# Designing a nanobody against a NifU C-terminal domain protein

The target was a NIF system FeS cluster assembly NifU C-terminal domain-containing protein from Chloroflexota: MTEQDFTFEEQVNGLIEQISAYIEHYHGGSVELDRIEGRTVFVRLGGACEDCPLSPATLQGWVAGTLRQFFPDIVVEETTSC

The starting binder was a nanobody (VHH): QVQLQESGGGLVQAGGSLRLSCAASGSNFVVLDMGWYRQAPGKEREQVAGIDFMDETDYADSVKGRFTISRDNDTVYLQMNSLKPEDTAVYYCAALVITLRTSAELYDYWGQGTQVTVSS

Co-folded model of the target and the binder:
């Protein structure tokens, strides 16, 4: 049994993938990890904002709150296309 | 590891009330959905009530208007009013959970169940 040697980045990626699987299955849309810079996690809300009953701000807030339950000091920002 | 622990079951007379609780415990987890299921002897397990991450609720037709599901973080409650003998069953708590891992898979966790007996 391997104790996890996962980095912070790998753990955050795993959390984002689980979050995205839930949102895609139950509400439509997606959450994608764009990149991590120090303690800041950049996410992209795809399709979800258009088809999801949640506002983009509400979804981002929920994603941030969920990640902060694992890493209290994490900052979540939404990536702009430009 | 995540564990779900039910409490609040017992014996009650018809027309009475009970309040079930289910607490999720463990390390490094977040609960998304929670729900209550029940299984009477010789019958299939059925969903009684569910609540999602947005606190949207869903109920079986047989309990609408009598049961109320609610949630406080990692604890879910089932307020059962106007109980009938046909509500007699083992009640199970279930949860859909995010944990620290590199896999995208979501897992359902189940409690051990709590007996509810409604006498006439």
């Amino acid at each position: 049994m391997t104790e996890q040697d996962f980095t912070f980045e790998e753990q955050v990626n795993g959390l984002i993938e689980q979050i995205s699987a839930y949102i895609e299955h139950y509400h439509g849309g997606s959450v994608e990890l764009d990149r991590i810079e120090g303690r800041t996690v950049f996410v992209r809300l795809g399709g979800a904002c258009e088809d999801c009953p949640l506002s983009p701000a509400t979804l981002q807030g929920w994603v941030a709150g969920t990640l902060r339950q694992f890493f209290p000091d994490i900052v979540v920002e939404e990536t702009t296309s430009c | 590891q995540v564990q779900l622990q039910e409490s609040g079951g017992g014996l009650v007379q018809a027309g009475g009330s009970l309040r079930l609780s289910c607490a999720a415990s463990g390390s490094n987890f977040v609960v998304l959905d929670m729900g209550w299921y029940r299984q009477a002897p010789g019958k299939e397990r059925e969903q009684v009530a569910g609540i999602d991450f947005m606190d949207e609720t869903d109920y079986a037709d047989s309990v609408k208007g009598r049961f109320t599901i609610s949630r406080d973080n990692d604890t879910v409650y089932l307020q059962m009013n106007s109980l009938k003998p046909e509500d007699t069953a083992v009640y199970y708590c279930a949860a859909l959970v995010i944990t620290l891992r590199t896999s995208a898979e979501l897992y359902d966790y189940w409690g051990q169940g709590t007996q509810v007996t409604v006498s006439s």

The site was mostly helical, including target residues E10 to H27 and T58 to F70, with F6 and L54 in loops. All three of the nanobody's binding loops, CDR1 to CDR3, reached it. Numbering is sequential along each chain rather than by an antibody scheme.

The complexes were modeled, so every structure and binding outcome here is a prediction, not a measurement. A script made each candidate by substituting residues in the template, the best design so far.

1. The D58->T + I98->L variant was predicted to bind about as tightly as the starting template. Binder position 58 in CDR2 made no lasting contact either way. In CDR3, leucine met target Q18, I19 and F70 just as isoleucine had, suggesting room for either shape.

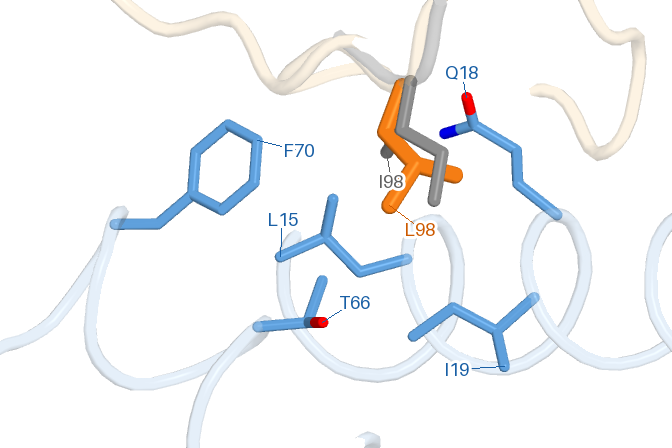
I98->L with target Q18, I19 and F70 (old side chain gray, new one orange, target residues blue). In every panel, a dashed line is a polar contact in that particular model; the description keeps to bonds found in a majority of the models.

2. Modeled next was L32->I + M54->Q + L100->P, which appeared to leave binding unaffected. In CDR1, I32 kept target Y22 and W62. The new glutamine only brushed target L54, and P100 held target Q11 and F70 but lost L15 and F71, with no evident net cost.

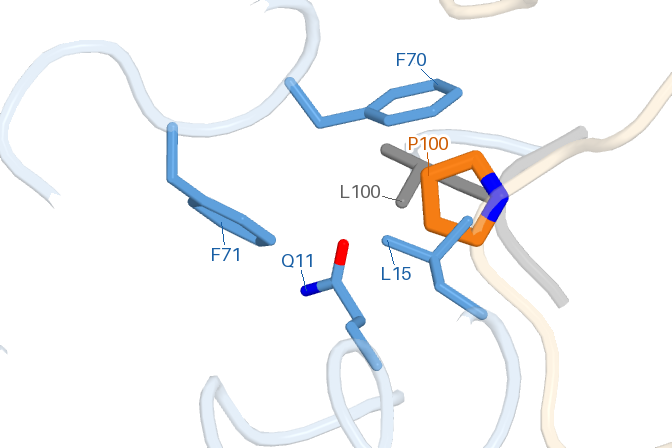
L100->P with target Q11, L15, F70 and F71.

3. For F29->K + F53->W + I98->L, the computed call was no difference. Binder position 29 only grazed target F70, before and after. Tryptophan in CDR2 gave up target H27 and L54 but kept Y22 and W62, so that aromatic company may have been enough.

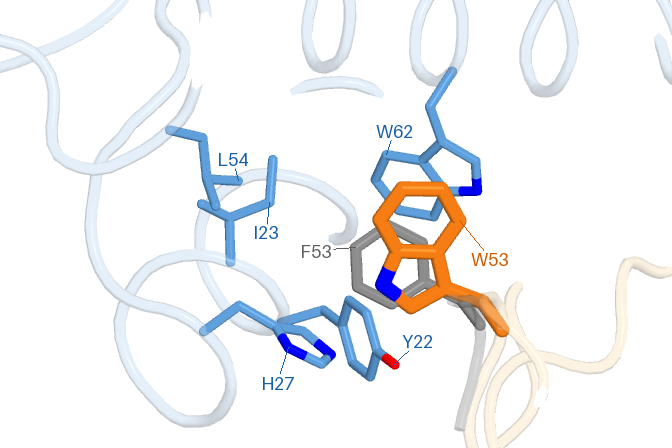
F53->W with target Y22, H27, L54 and W62.

4. The F29->E + L96->A + L100->A variant was expected to bind less tightly than the template. Shortening L96 in CDR3 removed its contacts with target Y22 and Y26, A100 no longer reached target F71, and E29 stayed peripheral. The alanines probably left too much nonpolar surface uncovered.

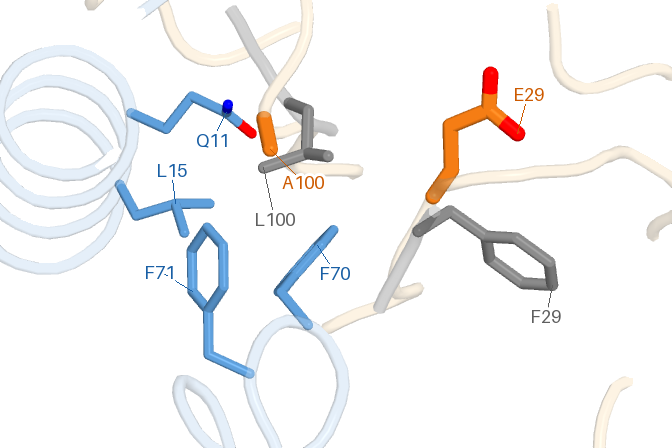
L100->A and F29->E with target Q11, L15, F70 and F71.

5. In the model, L32->I + V97->A + T102->P appeared to enhance binding, and it became the template. Each position kept its partners, with P102 against target F6 and E10, while binder S103 gained a backbone hydrogen bond to target Q18. Proline restricts the backbone and may have steadied CDR3, though no substitution was tested alone.

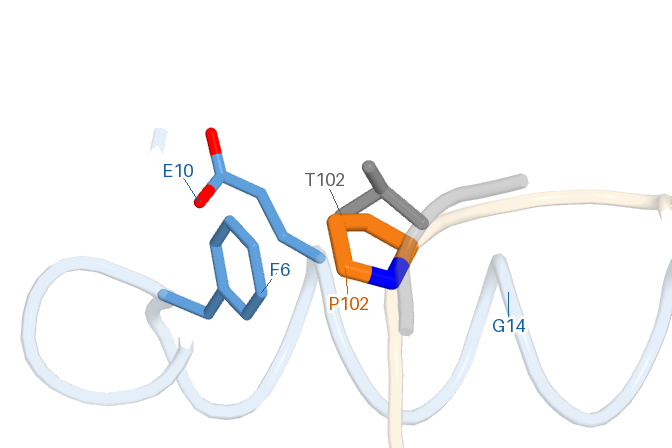
T102->P with target F6, E10 and G14.

6. The prediction for F53->Y + A97->L + S103->A came out worse. Tyrosine hydrogen-bonded to target H27 but left L54, the bond from binder position 103 to target Q18 vanished, and binder I32 lost target W62. Those losses may have outweighed the new bond.

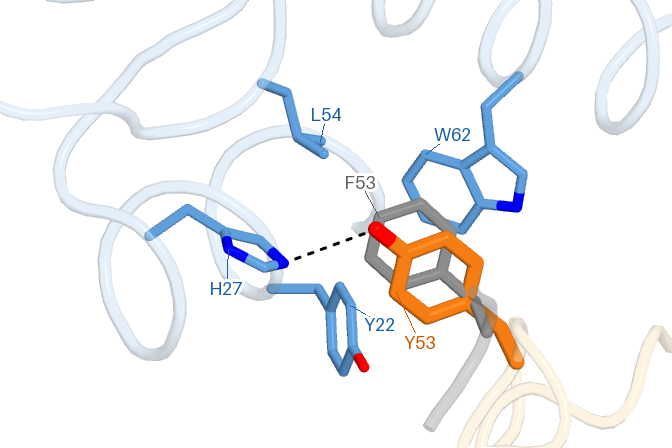
F53->Y with target Y22, H27, L54 and W62.

7. The D33->Y + L100->N + E105->I candidate was predicted to bind far less tightly. In CDR1, D33's hydrogen bond to target Y22 disappeared, although binder D52 supplied another. N100 retained only target F70, losing Q11, L15 and F71. A polar amide probably suited this largely oily patch poorly.

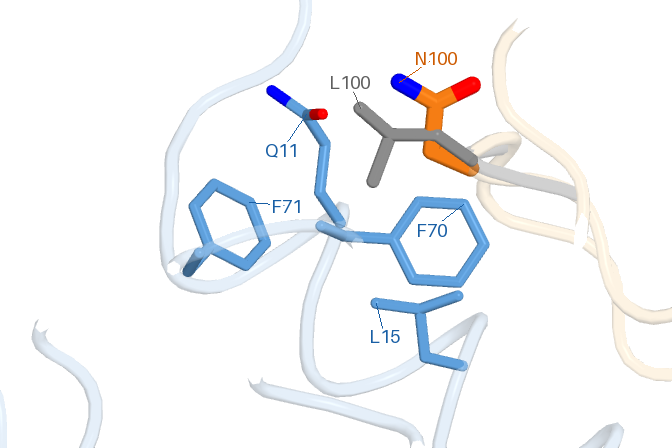
L100->N with target Q11, L15, F70 and F71.

8. Modeling M54->E + L96->N + L106->F suggested impaired binding. N96 hydrogen-bonded to target Y26, and F106 in CDR3 traded target Q18 for H25 and Y26. However, the glutamate only skimmed target T58, and binder S103 lost its bond to target Q18. Replacing nonpolar side chains with polar ones may have cost more than the new contacts returned.

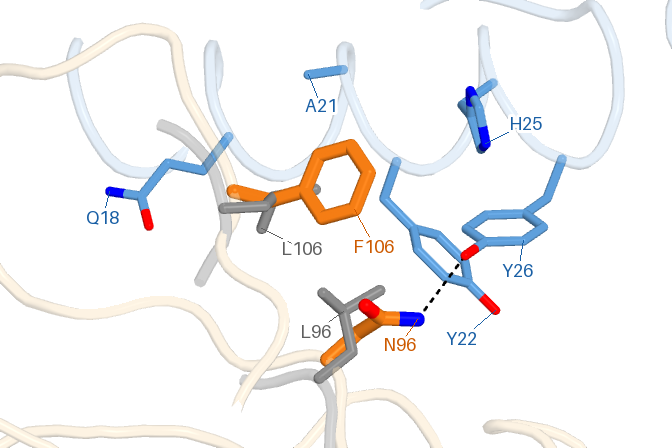
L106->F and L96->N with target Q18, Y22, H25 and Y26.

9. For L96->Q + P102->L + L106->V, the computed call was worse. Q96 hydrogen-bonded to target Y26 but left Y22, L102 lost target E10, and the shorter V106 lost target A21 and Y22. Uncovering the Y22 ring was a plausible cause.

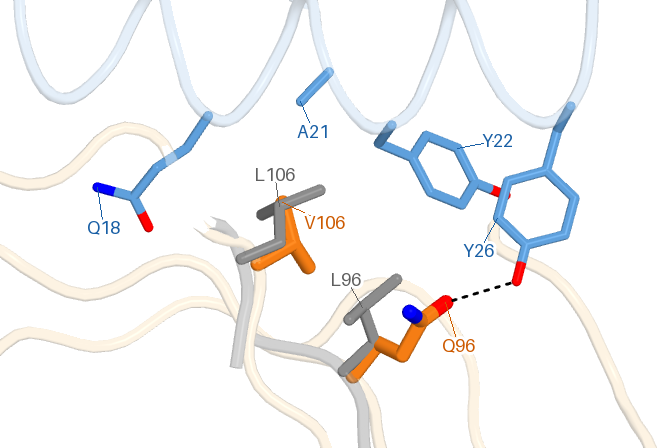
L106->V and L96->Q with target Q18, A21, Y22 and Y26.

10. The I98->L + L100->P variant was predicted to bind more tightly and became the template. L98 kept target Q18, I19 and F70, P100 lay against target Q11, L15 and F70 without reaching F71, and binder R101 gained target F6. Both substitutions had appeared in neutral candidates, so their value may have depended on context, perhaps a loop already shaped by P102.

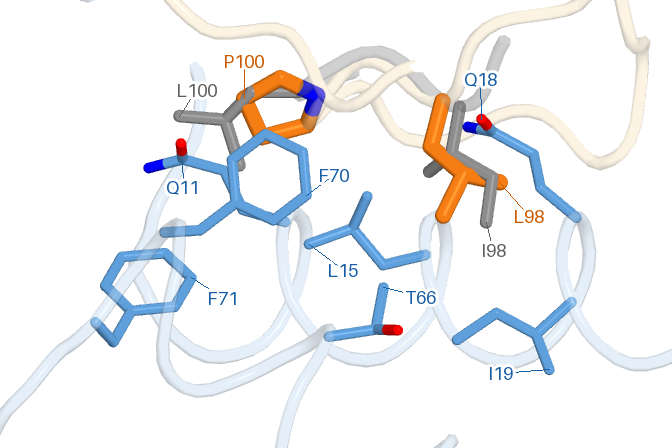
I98->L and L100->P with target Q11, L15, Q18, I19 and F70.

11. Modeled here was N28->V + P100->S + R101->L, which appeared to impair binding severely. V28 in CDR1 settled against target F70, and L101 kept target F6. Serine hydrogen-bonded to target Q11 but lost L15, while binder S103, A104 and L106 lost contacts with target E17 or Q18. The loop may have loosened without that proline.

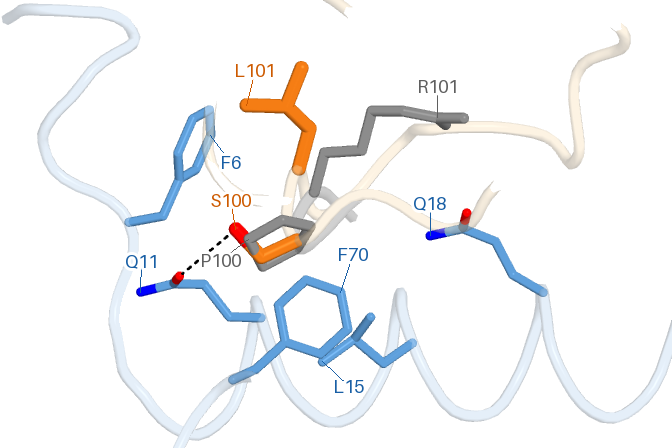
P100->S and R101->L with target F6, Q11, L15 and F70.

12. The predicted verdict on M54->D + P100->L was worse. Methionine had rested against target T58, whereas the short, charged aspartate found no stable partner. Leucine regained target F71, but binder R101 lost target F6, so the extra reach apparently did not compensate.

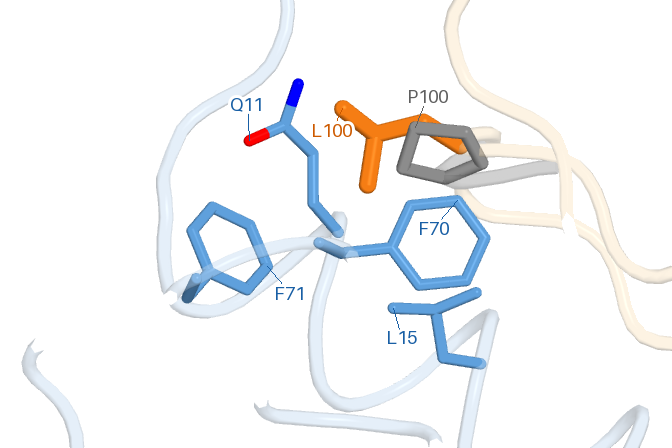
P100->L with target Q11, L15, F70 and F71.

13. The P100->L + P102->T variant was expected to bind less tightly than the template. The restored side chains added target F71 and E10, yet binder R101 left target F6 and binder S103 lost its bond to target Q18. This pointed to the prolines mattering for loop shape more than for reach.

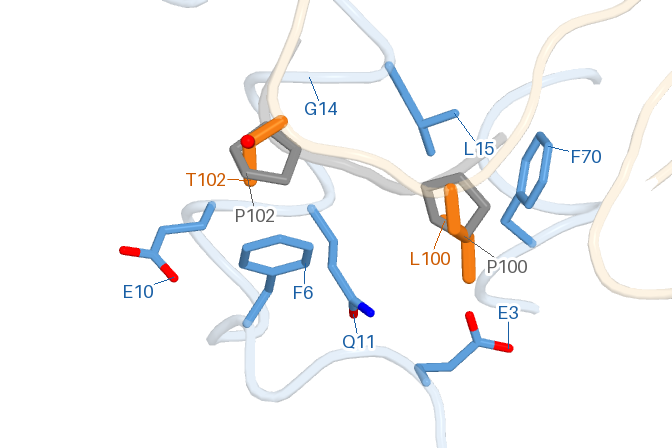
P100->L and P102->T with target F6, E10, Q11, L15 and F70.

14. In the model, A104->L + L106->N appeared to weaken binding. The bulkier L104 only grazed target E17, where alanine had sat snugly. N106 kept target Q18 but lost A21 and Y22, again suggesting that the ring benefited from a nonpolar neighbor.

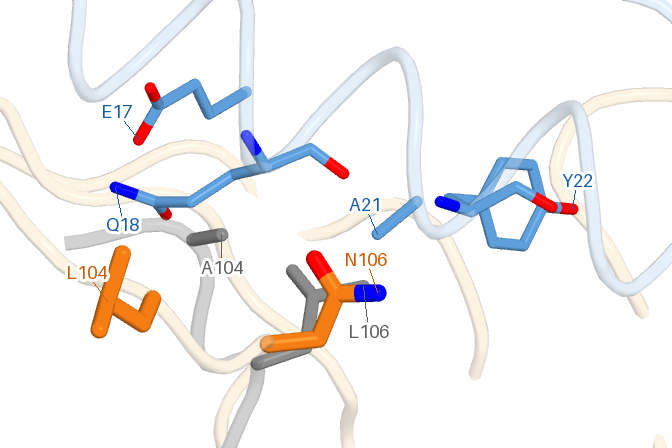
L106->N and A104->L with target E17, Q18, A21 and Y22.

15. For A104->G + E105->L, the computed call was no difference. Glycine made only light contact around target E17, and binder position 105 still just brushed target Q18. Neither original side chain seemed essential, and the template stayed.

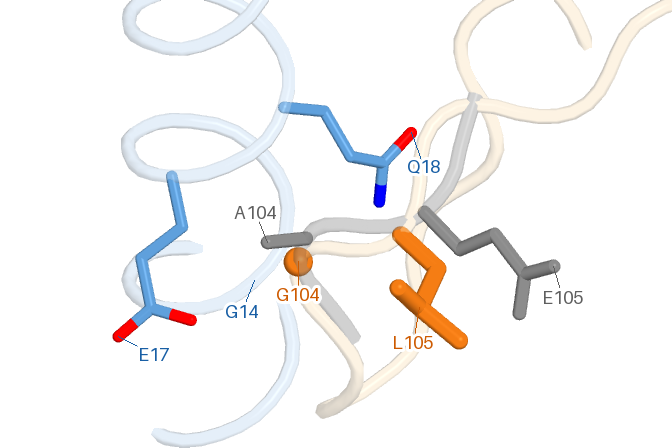
A104->G and E105->L with target G14, E17 and Q18.

16. The F53->M + P100->L candidate was predicted to bind less tightly. Methionine kept target Y22 and W62 but lost Y26 and L54. Leucine again reached target F71 while binder R101 lost target F6. Removing the aromatic ring, the proline or both could have been responsible.

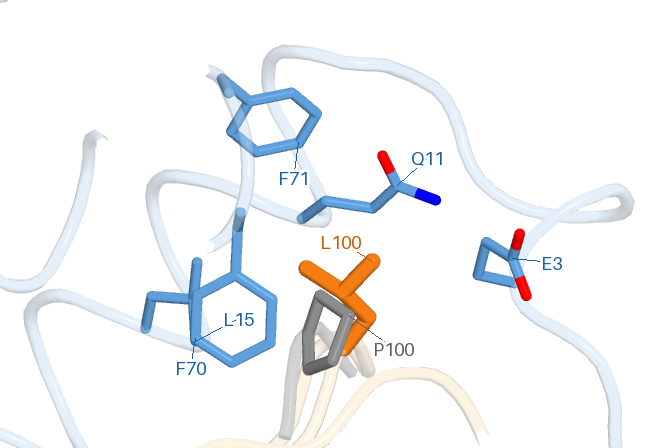
P100->L with target Q11, L15, F70 and F71.

17. Modeling D58->N + Y107->P + D108->K indicated enhanced binding, and this became the template. None of these CDR2 and CDR3 positions held a lasting target contact, before or after. Elsewhere, binder F53 gained target I23 and H27, while binder M54 and L106 lost contacts. The contacts did not explain the gain.

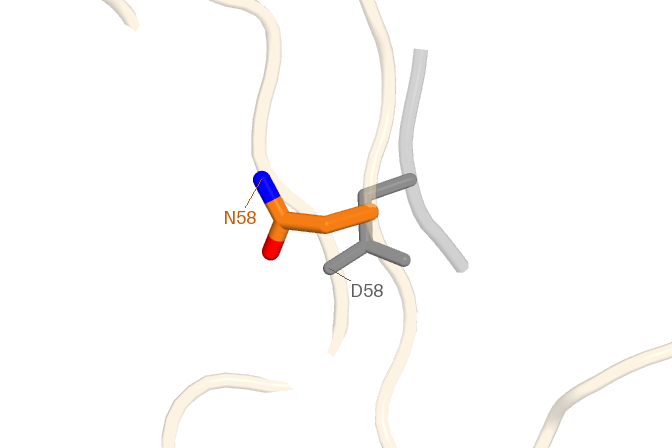
D58->N, with no target residue close enough to draw.

18. The prediction for V30->R + I32->L + P100->L was far worse. Arginine in CDR1 added target T66 and a hydrogen bond to Q69, L32 kept its partners, and L100 added target F71, while binder F53 lost target I23. These contacts hardly explained so large a drop, though partly burying a charge and removing a proline could have contributed.

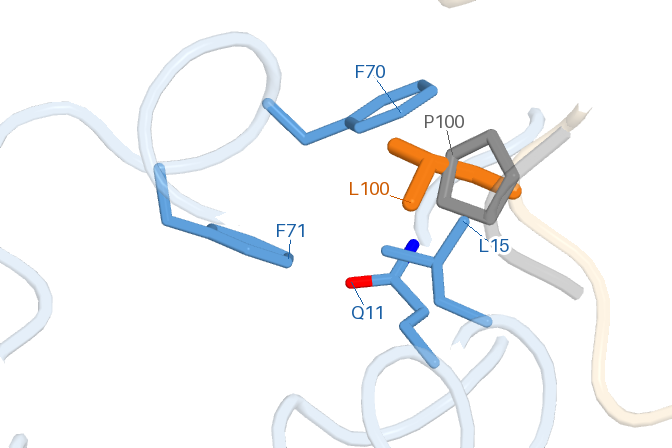
P100->L with target Q11, L15, F70 and F71.

19. The D33->H + P100->N + A104->W variant was predicted to bind far less tightly. Histidine touched target Y22 without aspartate's hydrogen bond, and W104 stayed on target E17. N100 bonded to target Q11 but lost L15, and binder S103 lost its bond to target Q18. As in candidate 7, replacing D33 while making position 100 polar seemed costly.

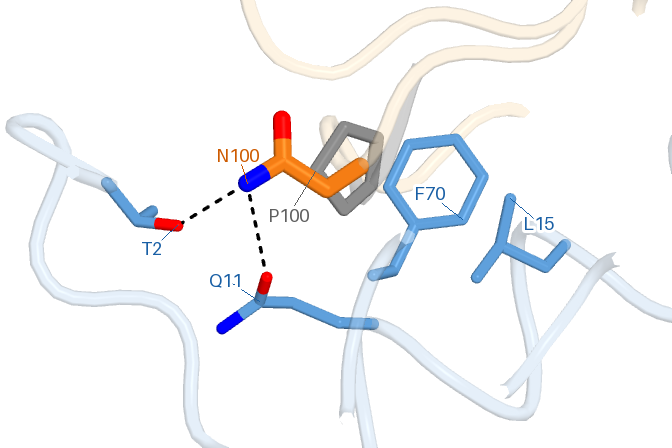
P100->N with target Q11, L15 and F70.

Candidate 17 was the best design overall, predicted to bind far better than the start, with a confidently modeled interface. It carried L32->I + D58->N + V97->A + I98->L + L100->P + T102->P + Y107->P + D108->K.

Its sequence was: QVQLQESGGGLVQAGGSLRLSCAASGSNFVVIDMGWYRQAPGKEREQVAGIDFMDETNYADSVKGRFTISRDNDTVYLQMNSLKPEDTAVYYCAALALTPRPSAELPKYWGQGTQVTVSS

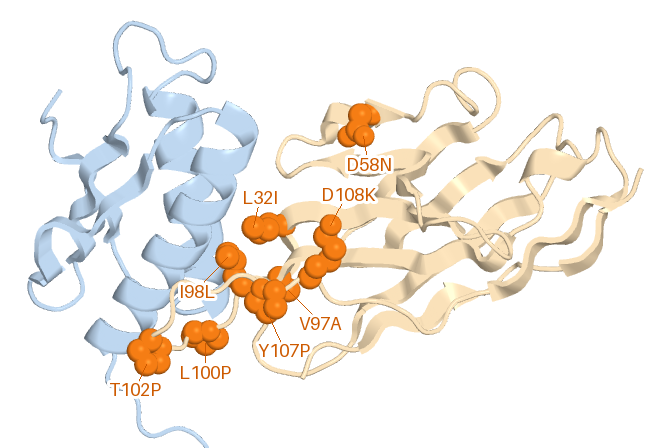
The final complex, target pale blue and binder pale orange, with side chains that differ from the start as orange spheres.

The predictions favored a binder that surrounded target Y22 and W62 with nonpolar side chains: isoleucine or leucine at 32, phenylalanine or perhaps tryptophan at 53, and leucines at 96 and 106, with D33 hydrogen-bonding to Y22. Around target L15, I19 and F70, they favored V30, leucine or isoleucine at 98, and proline at 100. That proline did best alongside P102 by target F6, with backbone hydrogen bonds from binder T99 and S103 to target Q18.

They disfavored serine or asparagine at binder position 100, rings in place of D33, small or polar residues at 96 and 106, and acidic ones at 54, although all of these came bundled with other substitutions. A new side-chain hydrogen bond was a poor predicted trade when nonpolar contact or the backbone bond from position 103 was lost with it.